# Mutational analysis of a nanobody designed against a J domain

The target is the J domain of curved DNA-binding protein from *Coxiella burnetii*.

Target sequence: DYYKILGVSRDATADEIKKSYRKLARKYHPDVSSEPNAEEKFKQVKEAYEVLKDVEKRKAYDAIG

Starting nanobody, numbered sequentially rather than by an antibody scheme: QVQLVESGGGLVQPGGSLRLSCAASGFTDRINLIAWFRQAPGKEREGVSWLVIGKGTPTYVDSVKDRFTISRHNANNTVYLQMNMLKPEDTAIYYCAAFGLTYRGGLLHFLDYWGQGTQVTVSS

The predicted pose of the binder on its target:
């Protein structure tokens, strides 16, 4: 679930999604993160953002349910 | 590979009807949603209608509700958009799109495929 990956509600605004993405991308950035599986988590956060930032992809994602 | 080919566009008078077809080839069970989008001159592309494969009820943008009907014919992998009571503001290039959601290597992937579009012009 992309919303869970970004730690936002399904009602989240574009600004909330963008803010959460920036925080998580910094946290998991492979150059600086000490988190286990940071690279995998970074890829997931990036894909979640790429889908949810696009109004039409977000509508498609939500419709798939 | 999934390929989508739209057809059925053309010139029609206000109040007229057109039926668009989207022929899919290479269709896989990784595809969960078929949708129609449109892009009018000088505007952003917008979603028009959505059909979830299997168990979904079709949905529509408010501006076409009760005028457009999306349907699917399983035998030939074709999705239709019946457009009735057409208005000049419906003039656009209409695109068929297919979307899927799958896991690969434990990671969630969003898939999208787009056709080339078919022109619909509503003018007197």

All structures and binding effects described here are computed, and none has been measured in a laboratory.

## Trial 1: L101G

L101G ranks lower than the starting design, which remains the parent sequence. In CDR3, L101 rests against target Y61. Glycine has no side chain to cover that ring, which may explain why the variant cannot be placed reliably on the target.

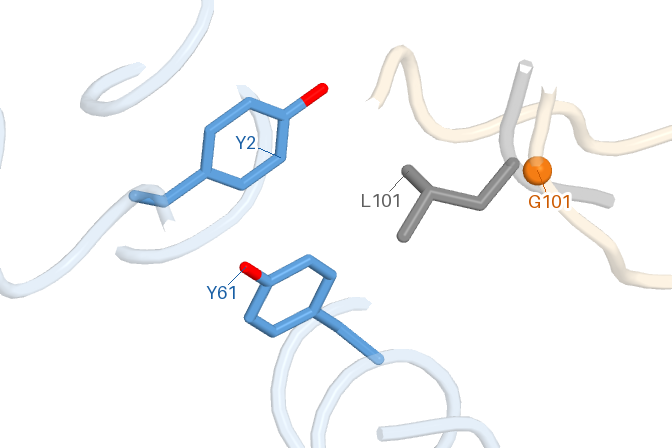
L101G beside target Y2 and Y61, with the old side chain in gray, the new residue in orange and target residues in blue. Only one of the repeated predictions is pictured each time, with dashes for its possible hydrogen bonds; the text counts only contacts that most of the models share.

## Trial 2: V52N

V52N is predicted to strengthen binding and enters the parent sequence. Valine at this CDR2 position only grazes target A63, whereas asparagine hydrogen-bonds to the backbone of target A63 and I64. Its amide probably satisfies polar groups exposed at the end of the helix, as valine cannot. Binder R45 also gains a salt bridge to target E56.

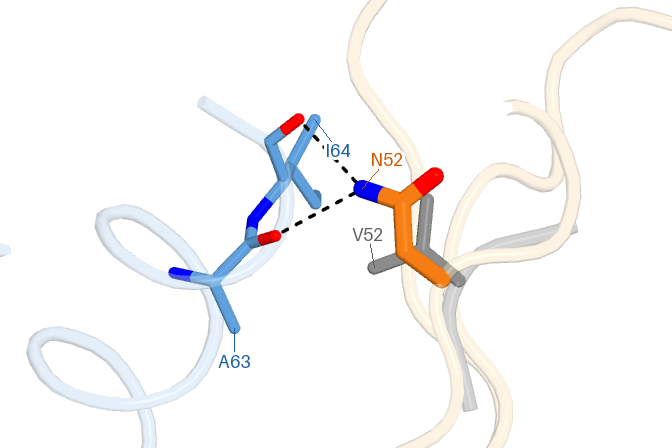
V52N beside target A63 and I64.

## Trial 3: F99L+L107F

F99L+L107F is far inferior by the score and is discarded. In the parent CDR3, F99 lies against target A60 and L107 against target Q44, but the variant has no dependable binding geometry. Reduced coverage by leucine or crowding by the new ring could be responsible.

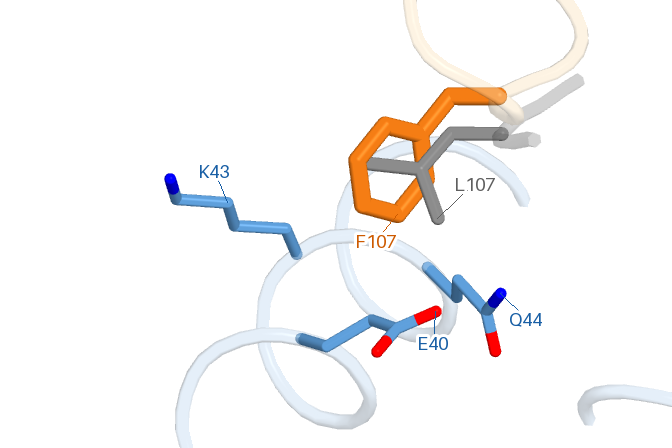
L107F beside target E40, K43 and Q44.

## Trial 4: W50V+L108Q+F110W

By the model, W50V+L108Q+F110W is much less likely to bind, and the parent sequence stands. Binder W50 normally contacts target K59, while L108 lies on target Y2 and forms backbone hydrogen bonds to Y2 and Q44. Binder F110 nestles among target Y2, V51, K57, A60 and Y61, with backbone hydrogen bonds to Y2 and E47.

No reliable complex emerges for the variant. Tryptophan may be too large for the F110 site, but the other mutations both remove nonpolar surface, so the cause is unresolved.

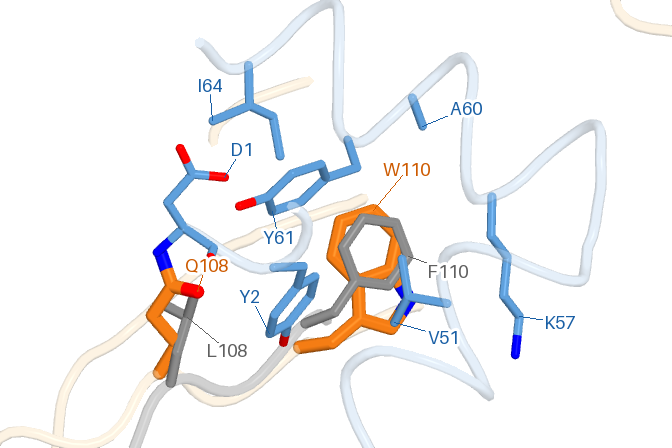
L108Q+F110W among target D1, Y2, V51, K57, A60, Y61 and I64.

## Trial 5: D112A

D112A ranks about level with the parent sequence and is not retained. The CDR3 aspartate scarcely reaches target K57, and alanine makes no persistent contact, suggesting that the short acidic side chain contributes little. Binder F110 loses its contact with target A60 at no evident cost.

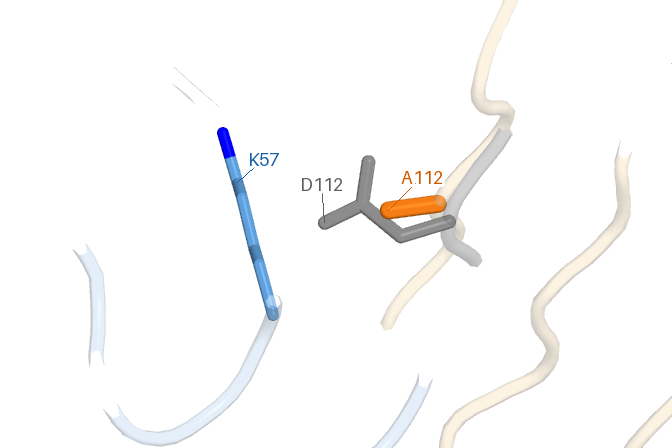
D112A beside target K57.

## Trial 6: L33I

L33I is predicted to weaken binding and is dropped. Leucine in CDR1 spans target A60, A63 and I64, while isoleucine misses A60. Binder N52 also loses its hydrogen bond to target I64. Branching closer to the backbone seems to fit this helix less well, despite similar hydrophobicity.

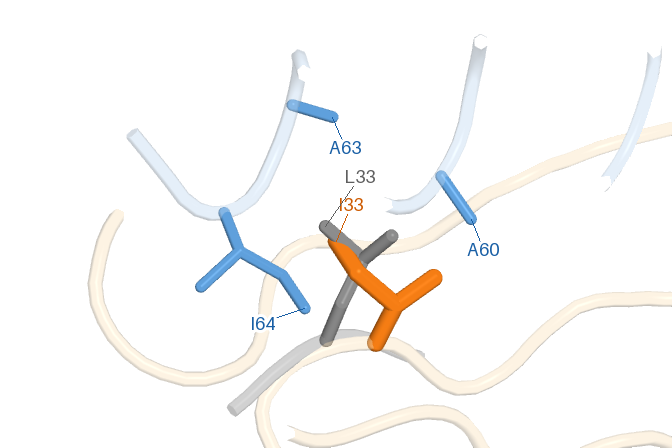
L33I beside target A60, A63 and I64.

## Trial 7: I34L+F99S+L107I

I34L+F99S+L107I ranks far lower and is rejected. Binder I34 has no stable target contact, whereas F99 and L107 meet target A60 and Q44, respectively. The variant's placement is uncertain. Replacing a phenyl ring with small, polar serine is a plausible cause, although the trial does not isolate it.

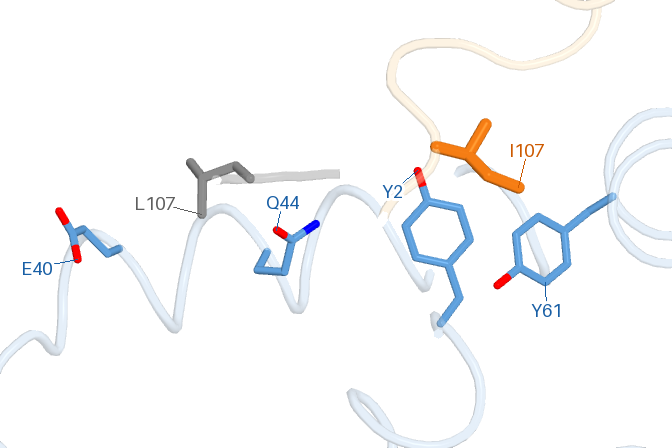
L107I, laid onto the parent's pose, near target Y2, E40, Q44 and Y61.

## Trial 8: L107I+H109Y

L107I+H109Y is far superior by the score, and both mutations join the parent sequence. Where L107 contacts only target Q44, I107 extends along the helix over E40, K43 and Q44. Binder H109 merely brushes target Y2 and E47, but tyrosine settles against E47. Closer packing of CDR3 along this helix probably explains the gain, though neither mutation can be credited alone.

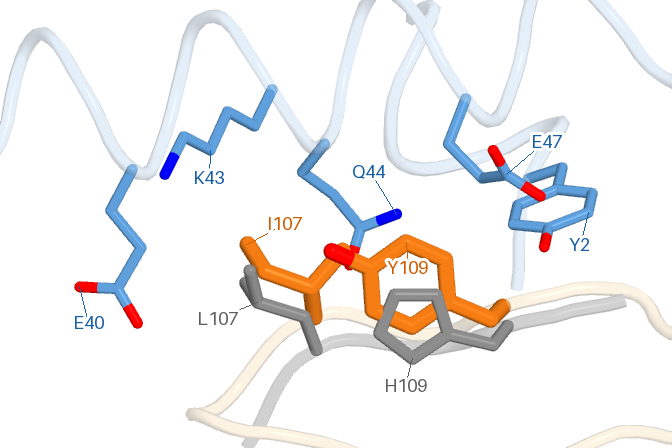
L107I+H109Y beside target Y2, E40, K43, Q44 and E47.

## Trial 9: G100N+G106H

G100N+G106H leaves predicted binding essentially unchanged and is not adopted. Binder G100 skims target I64, and asparagine finds no lasting partner. H106 turns glycine's marginal contacts into packing with target E40 and a backbone hydrogen bond to Q44.

Elsewhere, binder G47 gains a backbone hydrogen bond to target E56, L101 reaches target Y2, and F110 reaches target I64. Losing the binder's R45 salt bridge and the F110 hydrogen bond to target E47 may offset these additions.

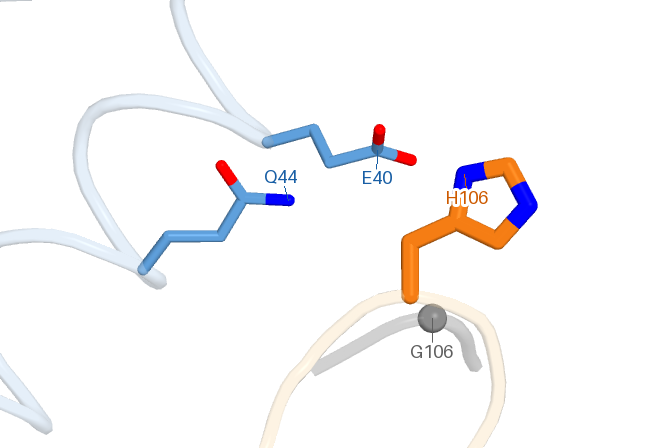
G106H beside target E40 and Q44.

## Trial 10: N32Q+F99I

By the model, N32Q+F99I is about as likely to bind as the parent sequence, which is kept. Glutamine preserves the contact with target I64, and isoleucine that with target A60, so binder position 99 apparently need not be aromatic. Binder G47 bonds to target E56 and W50 meets target A63, while R45 loses its salt bridge and F110 leaves target Y61.

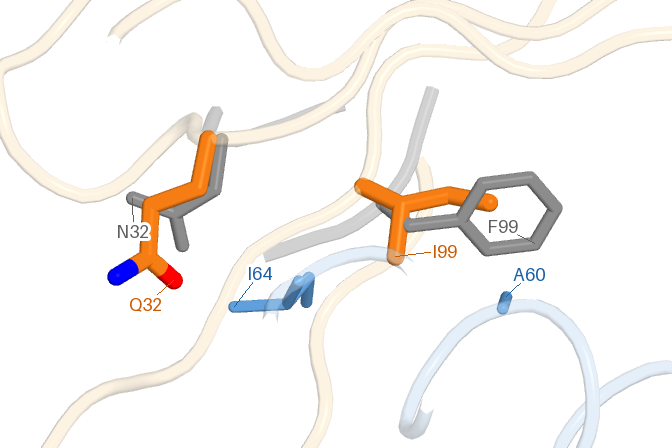
N32Q+F99I beside target A60 and I64.

## Trial 11: N32K

N32K alone makes no appreciable difference to the ranking and is set aside. Lysine leans on target I64 as asparagine does, and binder R45 again loses its salt bridge. This CDR1 position seems to accept polar side chains of varied length and charge.

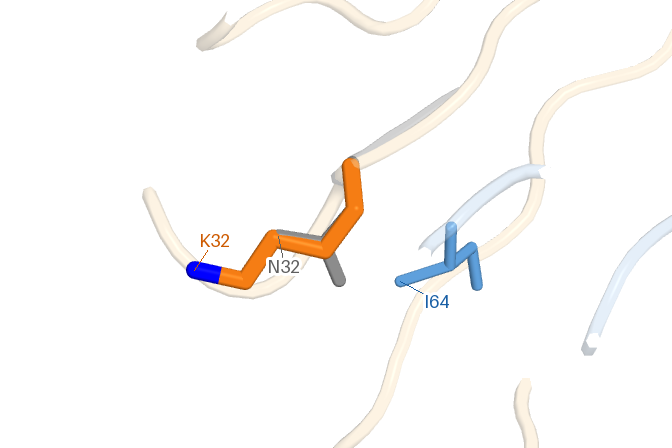
N32K beside target I64.

## Trial 12: I34L+D112E

I34L+D112E is roughly equivalent by the score and is not carried forward. Binder residue 34 still makes no stable contact. Glutamate, one methylene longer than aspartate, converts a marginal approach to target K57 into a salt bridge. The bridge from binder R45 to target E56 disappears, possibly cancelling any benefit.

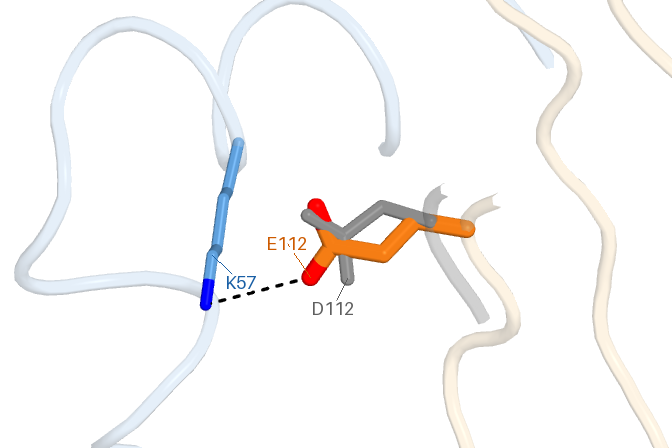
D112E beside target K57.

## Trial 13: N32K+F99S+Y109E

N32K+F99S+Y109E is predicted to weaken binding greatly and is discarded. The parent residues contact target I64, A60 and E47, respectively, and the variant yields no trustworthy complex. Because N32K is tolerated alone, suspicion falls on the other mutations. Serine removes hydrophobic bulk, as in trial 7, and glutamate may repel target E47.

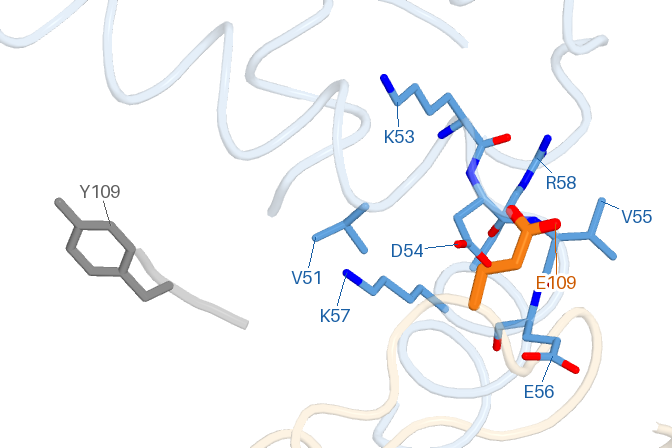
Y109E, laid onto the parent's pose, with target V51 and K53 through R58.

## Trial 14: G100L+L101Y

G100L+L101Y ranks far lower, leaving the parent sequence in place. L100 makes no steady contact where glycine grazes target I64. Binder L101 bridges target Y61 and I64, but tyrosine keeps only I64, which binder F110 now also touches. Reduced coverage of target Y61 would be consistent with trial 1, although bulk at position 100 might also strain the loop.

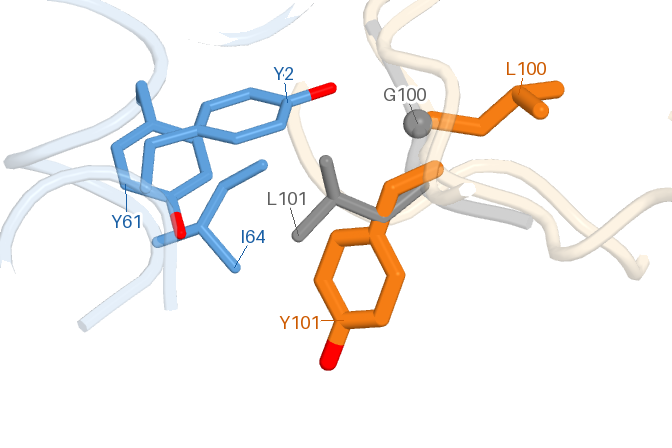
G100L+L101Y beside target Y2, Y61 and I64.

## Trial 15: K55R+Y109R+F110V

The model finds K55R+Y109R+F110V much less likely to bind, and it is rejected. Binder K55 hardly meets target I64 and G65, whereas arginine hydrogen-bonds to the I64 backbone. R109 replaces tyrosine's packing against target E47 with a salt bridge, and binder I107 also reaches E47.

V110, however, retains only target Y2 and V51, losing K57, A60, Y61 and the backbone hydrogen bonds. The new polar contacts probably cannot compensate for an underfilled F110 site, though that mutation is not tested alone.

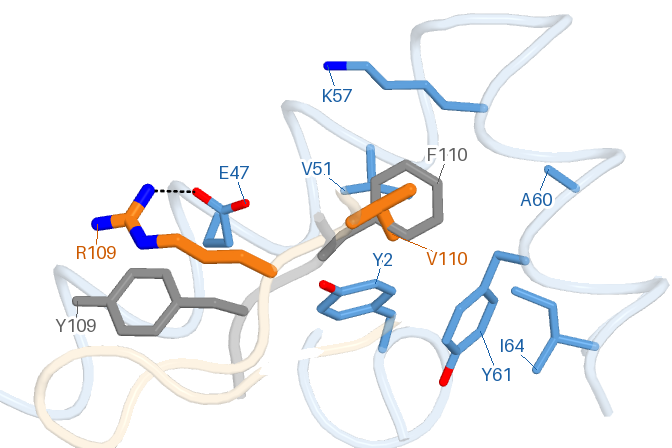
Y109R+F110V among target Y2, E47, V51, K57, A60, Y61 and I64.

## Trial 16: N32K+P58A+D112E

N32K+P58A+D112E ranks higher and becomes the parent sequence. K32 maintains the contact with target I64, and E112 again bridges to target K57, which aspartate scarcely reaches. Neither proline nor alanine at CDR2 position 58 steadily touches the target. Binder G47 gains a backbone hydrogen bond to target E56, while R45 loses its bridge and F110 leaves target A60.

The contacts do not fully explain the improvement, since N32K and D112E each appear in neutral trials. Removing proline may relax the backbone, or the mutations may act jointly.

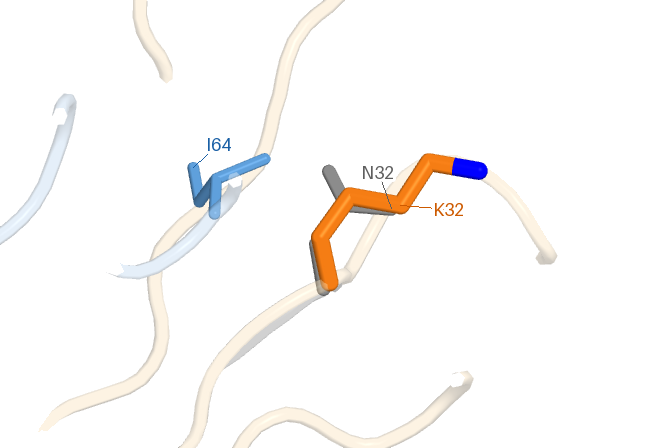
N32K, within the triple mutant, beside target I64.

## The final design and the target's preferences

The best design carries N32K+V52N+P58A+L107I+H109Y+D112E. It ranks far higher than the starting nanobody, and its interface is predicted with confidence.

Final sequence: QVQLVESGGGLVQPGGSLRLSCAASGFTDRIKLIAWFRQAPGKEREGVSWLNIGKGTATYVDSVKDRFTISRHNANNTVYLQMNMLKPEDTAIYYCAAFGLTYRGGILYFLEYWGQGTQVTVSS

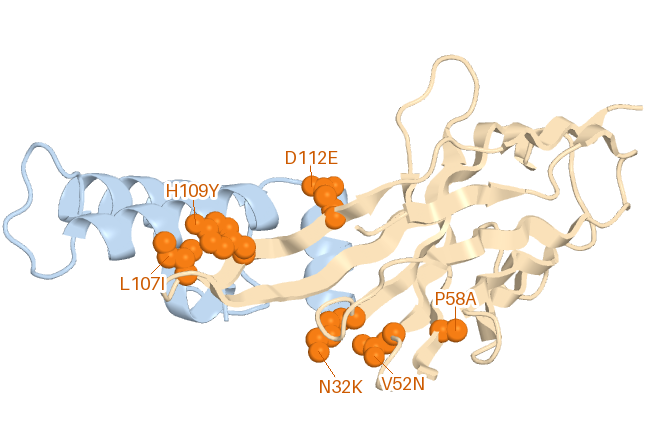
The final complex, with the target in pale blue, the binder in pale orange and side chains that differ from the start as orange spheres.

The predictions favor a largely hydrophobic CDR3 centered on F110, which sits among target Y2, V51, K57 and Y61 and makes backbone hydrogen bonds to Y2 and E47. Around it, L101 covers target Y61 and I64, L108 covers target Y2, and phenylalanine or isoleucine at position 99 meets target A60. The pairing of I107 and Y109 suits the target helix bearing K43 and E47.

Outside CDR3, the predictions favor leucine at position 33 and asparagine at 52, where an amide can bond to the end of the target's last helix. Binder F37 and G47 engage target E56, and W50 meets target K59. Position 32 accepts several polar residues, while glutamate at 112 reaches target K57 without a demonstrated benefit of its own.

The models argue against isoleucine at position 33 and glycine at 101. Less directly, because the evidence comes from combined mutations, they disfavor resizing F110, serine at 99, tyrosine at 101, phenylalanine at 107 and a charged residue at 109. Overall, they favor preserving close nonpolar packing over adding salt bridges.